Engineer: The target is the DUF4251 domain-containing protein from a Saprospiraceae bacterium, and the binder is a 67-residue minibinder.
Target sequence: MRGIRYLSALWIVLVLTGCSQTSSSGDTGDVPVDLPALLNTIYRGNKSRTVTKTLHYSGQSPETQTIDSADFHQDLKFLESFALNDRSFADQFQQTGTHPARYQAKSKKPYVRSVTIWPGGTEIPDSVHITYAMHQITGTRHMELILKPAGSFRLRVREDNRIQKNLDFEVKEVWTP
Starting binder sequence: MRRRRREERILRRLLNIARKIAEESGSRRLKRVAKFIEPFLNFGVPELAVQDLIEFLLIYEEERRRR

Predicted complex (target, then binder):
């Protein structure tokens, strides 16, 4: 019965082809980094550590303090505000490099301008760099996040301001020196 | 961290009002700006929180006039 074998093979091929054509949505779960999940992993693994926080306005002395677990959590939750839009990432970004993985916005529409990911030996990257530009009525805001899951983040915010003095400051938090 | 408790309380009240307006309006622009106000207060950078409240009001007025 050679026809039965061909029907079984054809059926398997059709199923595999169908699954390929209905690829898991490119606009959901296709972001190169799930920033909320990563930040939650960082918090859960480090919430009992001593965390130092440095706020540094350009032209002023940096100000360093230790922060408690609740403040650490709150600051990591804020970084979720820079999460990639998973519904439109593939349409809005072009990969421009692989080692490290680099993604560049195709147009000025998304606030995220670039994403660079240095992979680690695990599912957790060694480093994630995200740059942002927000054009507002009151000015233009540039932000740079450098997240090293093993030990620190640095967030720089620069504001080219139309209504007050320009601002340039950095927040750095360290949980593993 | 530099913090003035009276100014912070006023800005947090204005933030709560802004959030309610943004949610009721359904405006993506208003929600986006409102996102940054509380975090900048928490980081101890009230100057950007004030600026974002001003941005919020300007967007709100612009969108109100379009209706």
């Amino acid at each position: 019965m050679r026809g039965i074998r061909y029907l079984s093979a054809l059926w398997i091929v059709l199923v595999l082809t169908g699954c390929s054509q209905t690829s898991s949505s490119g606009d959901t779960g296709d972001v190169p980094v799930d920033l909320p999940a990563l930040l939650n992993t960082i918090y859960r693994g480090n919430k009992s550590r001593t965390v130092t926080k440095t706020l540094h306005y350009s032209g002023q002395s940096p100000e360093t303090q230790t922060i408690d677990s609740a403040d650490f959590h709150q600051d990591l939750k804020f970084l979720e505000s820079f999460a990639l839009n998973d519904r439109s990432f593939a349409d809005q970004f072009q990969q421009t490099g692989t080692h490290p993985a680099r993604y560049q916005a195709k147009s000025k529409k998304p606030y995220v301008r670039s994403v660079t990911i240095w992979p680690g030996g695990t599912e957790i990257p060694d480093s994630v760099h995200i740059t942002y530009a927000m054009h507002q009525i009151t000015g233009t805001r540039h932000m740079e996040l450098i997240l090293k899951p093993a030990g620190s983040f640095r967030l720089r915010v620069r504001e080219d301001n139309r209504i007050q003095k320009n601002l340039d400051f950095e927040v750095k938090e360290v949980w593993t020196p | 961290m530099r913090r003035r408790r009276r100014e912070e309380r006023i800005l947090r009240r204005l933030l709560n009002i802004a959030r309610k307006i943004a949610e009721e309006s359904g405006s993506r622009r208003l929600k986006r700006v409102a996102k940054f106000i509380e975090p900048f207060l928490n980081f101890g950078v009230p100057e950007l929180a004030v600026q974002d409240l001003i941005e919020f009001l300007l967007i709100y007025e612009e969108e109100r006039r379009r209706r």
What does the binding site look like?

Analyst: It is a mostly greasy surface with a charged rim. Target residues F78 and F82 sit on a helix, beside strand residues M134, M143, L155, V157, F169 and V171. Around them lie charged K53, D75, R141 and E159, and a loop carries Y111. In the starting model, helix 2 of the binder covers the greasy part with F36, F40 and F43, while helix 3 brings polar residues such as Q51, D52 and E55. Everything here, structures and binding effects alike, comes from computation, not from measurement.

Engineer: The starting design is the first parent sequence. What happens with F40L + F43T, both on helix 2?

Analyst: This variant is predicted to bind more weakly, so the parent sequence stays. The parent's F40 packs against target R141 and F169, and F43 against K53, D75, F78, L155 and V171. L40 touches only F78, T43 hardly reaches K53 and D75, and the pose shifts, costing F36 its contacts with M134 and M143. Smaller side chains, one of them polar, probably fill this greasy site less well, but the two changes can't be separated.

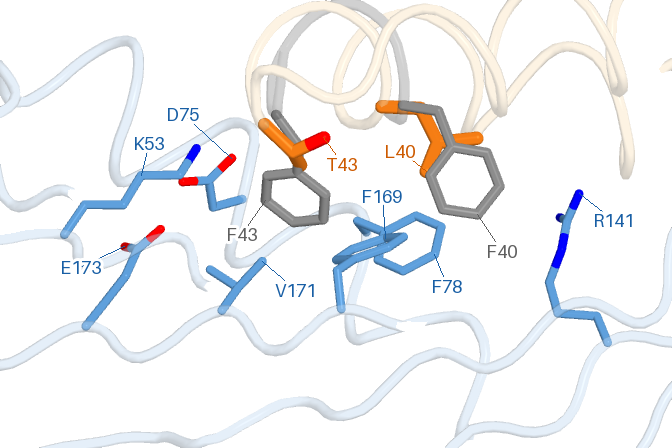
Close-up of F40L + F43T, with the old side chains gray, the new ones orange and target residues including K53, F78, R141 and F169 blue. Dashes in these pictures mark polar contacts in a single prediction; the text goes by what most predictions agree on, which may be fewer bonds.

Engineer: Next is P39G alone, also on helix 2.

Analyst: It scores above the parent sequence in silico and becomes the new parent. P39 packs on target F78, and G39 scarcely meets it, so the contacts don't explain the gain. Perhaps a smaller residue simply suits this spot.

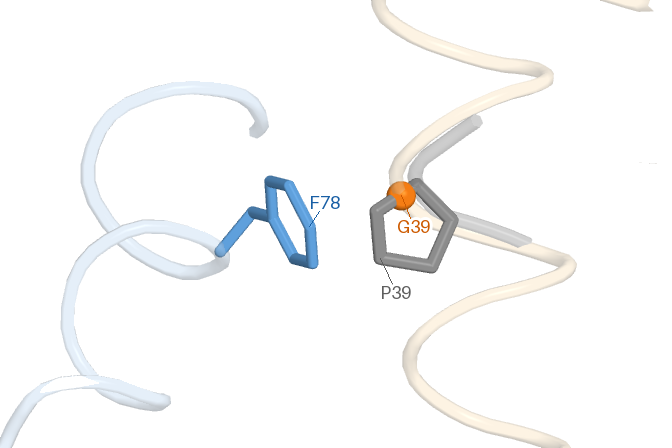
Close-up of P39G beside target residue F78.

Engineer: What about F40W + E55P, one change on helix 2 and one on helix 3?

Analyst: The two designs come out level in the predictions, and the parent sequence is kept. W40 keeps F78, gives up F169 and gains F82, M143, L155 and V157. P55 loses the hydrogen bonds that E55 makes to T138 and to the backbone of I137 and T138. The larger aromatic surface may offset those lost bonds, though the pose also shifts and neither change is tested alone.

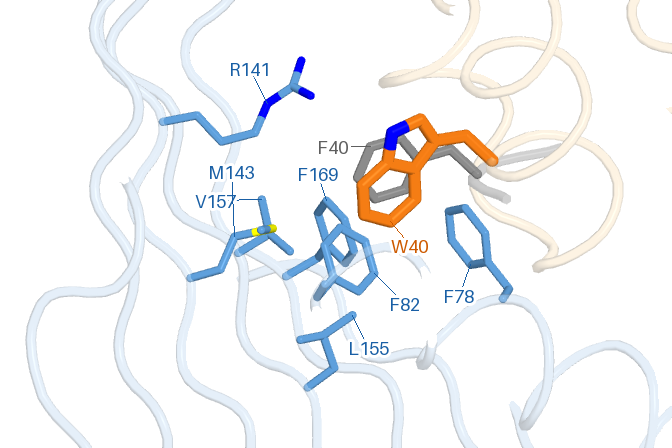
Close-up of F40W near target residues F78, F82, M143, L155, V157 and F169.

Engineer: Now F43R + I59N, putting a positive charge on helix 2 and a polar residue on helix 3.

Analyst: This variant ranks far worse, and the parent sequence stands. F43 packs on target D75, F78, F153, L155 and V171, while its backbone hydrogen-bonds to K53; I59 only grazes I137. The variant's modelled pose isn't reliable enough to read new contacts from. A likely problem is a charged side chain placed among greasy residues and close to the like-charged K53, but I59N can't be ruled out.

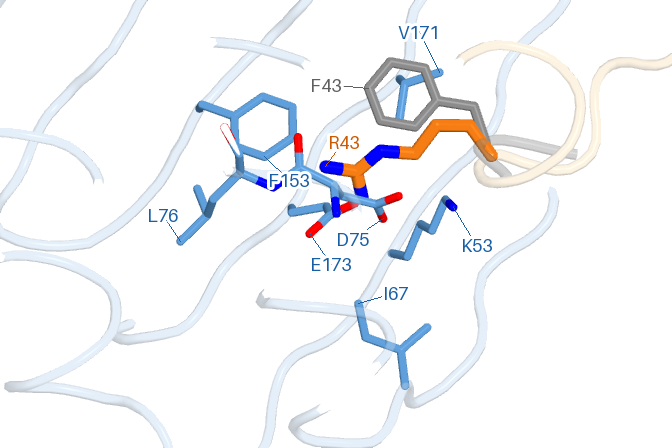
Close-up of F43R, laid onto the earlier design's pose, near target residues K53, D75, F153 and V171.

Engineer: Then R32F + Q51Y, which brings an aromatic ring to each of helices 2 and 3?

Analyst: The pair outperforms the parent sequence in silico and is carried forward. F32 keeps R32's packing on target Y111 and adds M134. Q51 hydrogen-bonds to T138, E159, N161 and Q164; Y51 trades those bonds for packing on E159, N161, Q164 and L167, plus a hydrogen bond to the backbone of K165. The added aromatic surface may outweigh the lost polar contacts, but the credit belongs to the pair.

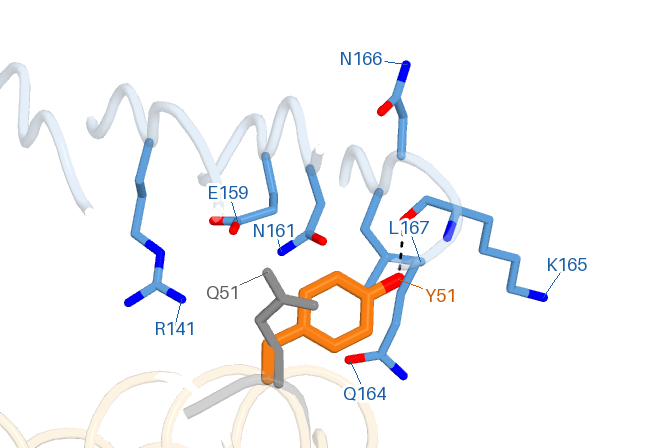
Close-up of Q51Y near target residues E159, N161, Q164, K165 and L167.

Engineer: G44Y + Y51D changes the loop before helix 3 and puts an acid at 51.

Analyst: It is expected to be a much weaker binder, and the parent sequence remains. D51 hydrogen-bonds to target N161 and Q164 but gives up Y51's packing and sits near E159, which has the same charge. That repulsion is a plausible cause. Y44 gains only glancing contacts with L55, Y57 and Q65, and the pose shifts, so G44Y may share the blame.

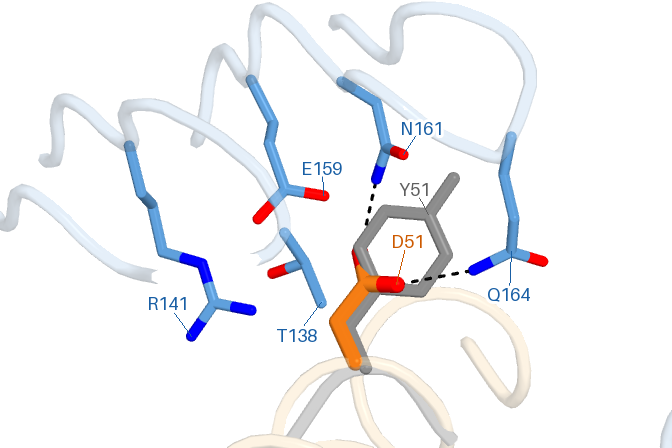
Close-up of Y51D, with the old binder laid onto the new pose, near target residues T138, R141, E159, N161 and Q164.

Engineer: How does M1Q + E55N fare, at the chain start and on helix 3?

Analyst: It underperforms the parent sequence in silico and is dropped. Residue 1 has no steady target contact either way. E55 packs on target Q136 and I137 and hydrogen-bonds to T138 and to the backbone of I137 and T138. N55 bonds to the side chains of Q136 and T138 but loses the backbone bonds. Its shorter, uncharged side chain is probably the weaker fit.

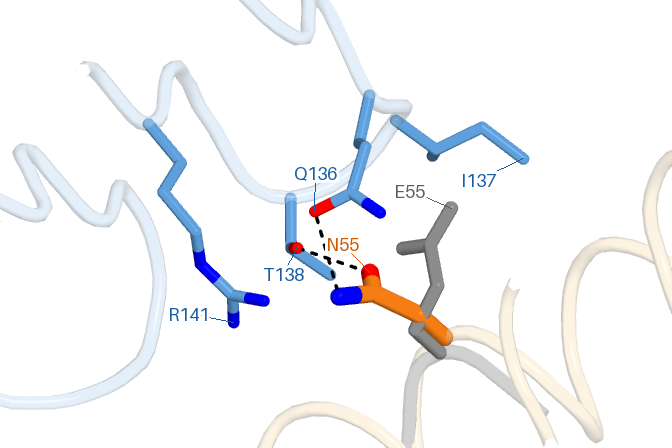
Close-up of E55N near target residues Q136, I137, T138 and R141.

Engineer: V45L + L48F enlarges two greasy residues, one in the loop and one on helix 3.

Analyst: This one ranks worse, so the parent sequence holds. L45 keeps V45's contacts with target L55, Y57 and F169. F48 keeps L167 and F169 and gains Y57, but loses V157 and E159, and F40 also loses V157. The extra bulk may be hard to accommodate, though the pair doesn't show which change matters.

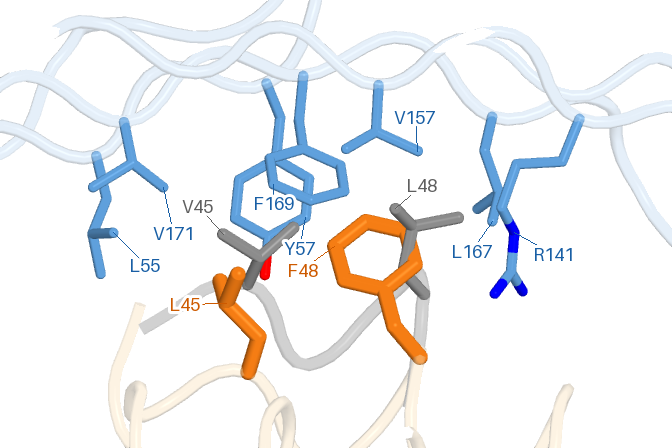
Close-up of V45L + L48F near target residues L55, Y57, V157, L167 and F169.

Engineer: And R29I + D52T, which removes a charge from each of helices 2 and 3?

Analyst: It is predicted to bind far more weakly, and the parent sequence stays. D52 forms a salt bridge with target R141; T52 keeps only a hydrogen bond to it. Residue 29 hardly touches the target before or after. Losing the opposite charge facing R141 is the likelier cause, though R29I may contribute.

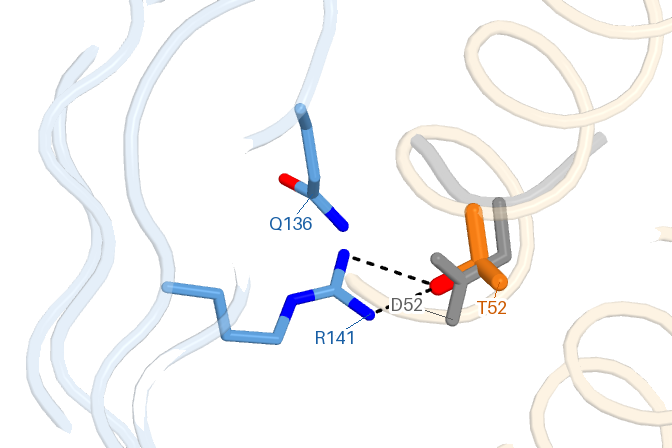
Close-up of D52T near target residues Q136 and R141.

Engineer: G39F + L41A returns a large side chain to 39 and trims 41, both on helix 2.

Analyst: The variant scores far below the parent sequence, which is retained. F39 packs on target F78, L155, V157, F169 and V171, where G39 barely meets F78. Yet F40 loses F78 and V157, and the backbone of F43 loses its bond to K53. The large ring may be displacing its neighbors. L41 never touches the target, but its trimming could matter too.

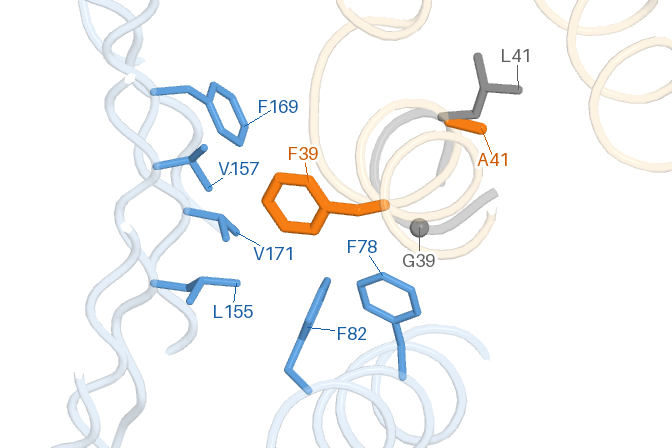
Close-up of G39F + L41A near target residues F78, L155, V157, F169 and V171.

Engineer: What does F43L + L48M do, swapping greasy residues on helices 2 and 3?

Analyst: It ranks better and becomes the parent sequence. L43 keeps the backbone bond to target K53 and the packing on D75, F78 and V171, but loses F153 and L155. M48 keeps E159, L167 and F169 and exchanges V157 for R141. The contacts don't clearly account for the gain, and the two changes share it.

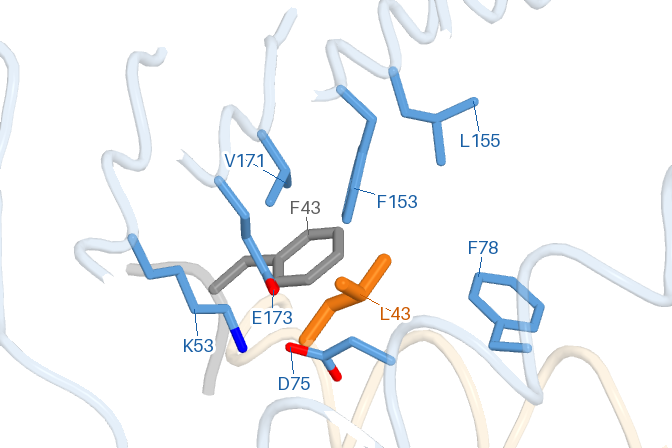
Close-up of F43L near target residues K53, D75, F78, F153, L155 and V171.

Engineer: L43I then tests a different branched side chain at the same place.

Analyst: No real difference is predicted, so the parent sequence is kept. I43 repeats L43's contacts: the backbone bond to target K53 and packing on D75, F78 and V171. The two side chains are equally greasy and alike in size, which probably explains the tie.

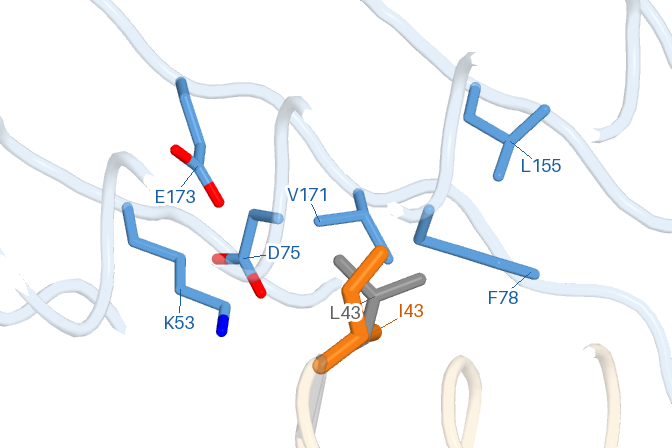
Close-up of L43I near target residues K53, D75, F78, L155 and V171.

Engineer: L58E puts a charge on helix 3.

Analyst: It ranks about level with the parent sequence, which stays in place. Both L58 and E58 pack on target I137. Perhaps this single contact depends little on polarity.

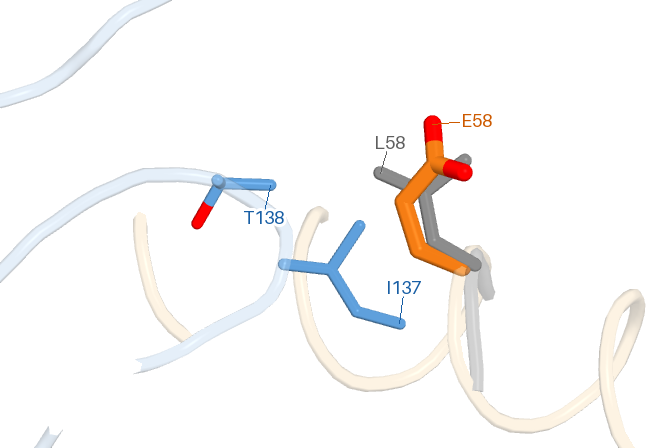
Close-up of L58E near target residues I137 and T138.

Engineer: M48F + L58M, both on helix 3?

Analyst: The variant is expected to be a weaker binder and isn't adopted. F48 gains target V157 but loses R141, while residue 58 still packs on I137. Elsewhere, F36 loses M134, V45 loses L55 and the backbone of N42 loses its bond to K53. The rigid ring may fit less easily than flexible methionine.

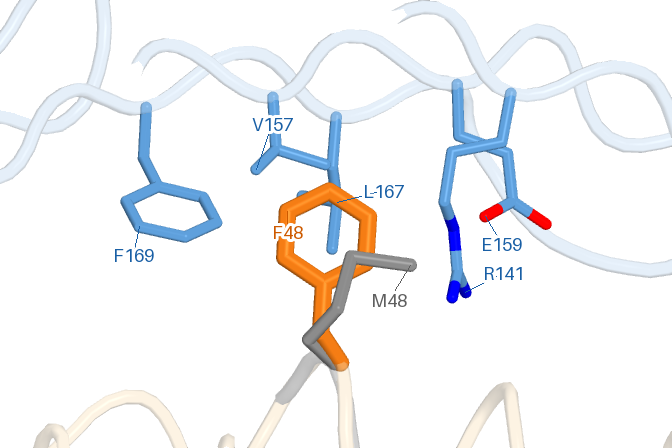
Close-up of M48F, with the old binder laid onto the new pose, near target residues R141, V157, E159, L167 and F169.

Engineer: L14V lies on helix 1, away from the site.

Analyst: The prediction is essentially unchanged, and the parent sequence is kept. Neither side chain has a steady target contact, and the two are similar in size and greasiness.

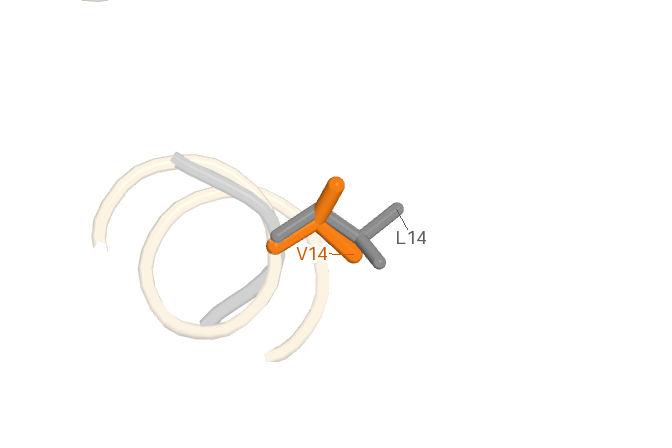
Close-up of L14V, with the old binder laid onto the new pose and no target residue close enough to be drawn.

Engineer: And K31S + M48F, on helices 2 and 3?

Analyst: It falls far below the parent sequence in silico and is rejected. F48 gains target V157 but loses R141 and E159. Residue 31 has no steady target contact in either design, so the contacts point to position 48, though losing the lysine's charge could also matter.

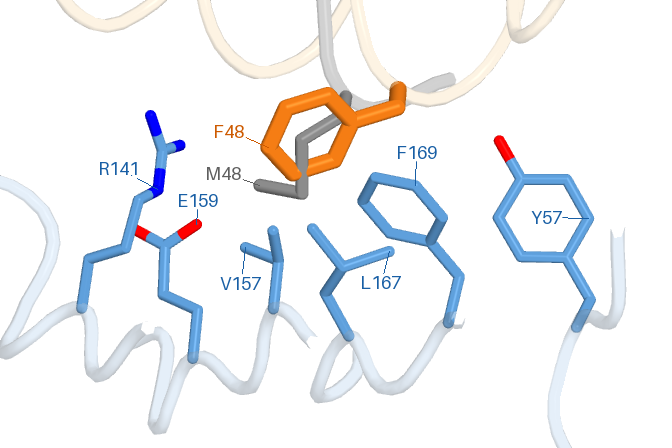
Close-up of M48F near target residues Y57, R141, V157, E159, L167 and F169.

Engineer: Which design is best overall, then?

Analyst: The parent sequence as it now stands, carrying R32F, P39G, F43L, L48M and Q51Y. It is predicted to bind far more tightly than the starting design, and its modelled interface is confident.
Best design sequence: MRRRRREERILRRLLNIARKIAEESGSRRLKFVAKFIEGFLNLGVPEMAVYDLIEFLLIYEEERRRR

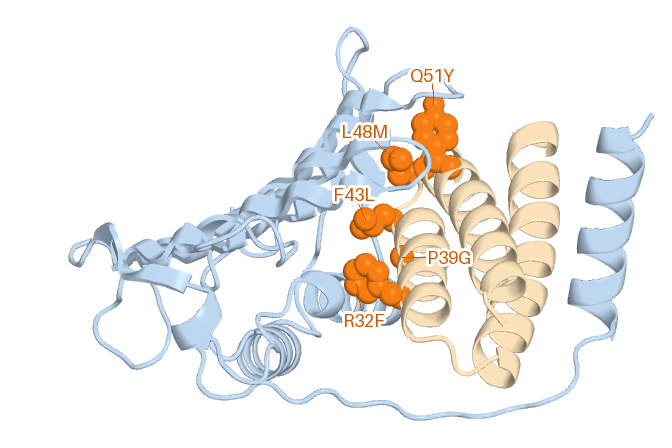
The whole final complex, with the target pale blue, the binder pale orange and the side chains that differ from the start shown as orange spheres.

Engineer: What does this target want from a binder?

Analyst: The predictions favor a greasy helix 2 set against target F78, F82, M134 and M143. F36 and F40 supply aromatic bulk there, and tryptophan at 40 may also serve. Position 43 takes leucine or isoleucine equally well; the threonine and arginine variants both fall, each with a second change. Position 39 favors glycine over proline, and the phenylalanine variant does poorly, though L41A accompanies it.

On helix 3, methionine looks best at 48. Phenylalanine there ranks lower in all three variants that carry it, always with a partner change. Tyrosine suits 51, while an acid near target E159 looks risky. An acid at 52 should be kept to pair with target R141. Glutamate at 55 seems useful, but less surely, since the proline variant ties. Position 58 is forgiving.

In short, the predictions favor matching grease with grease and pairing opposite charges, and they warn against assuming that a bigger side chain or more contacts means stronger binding.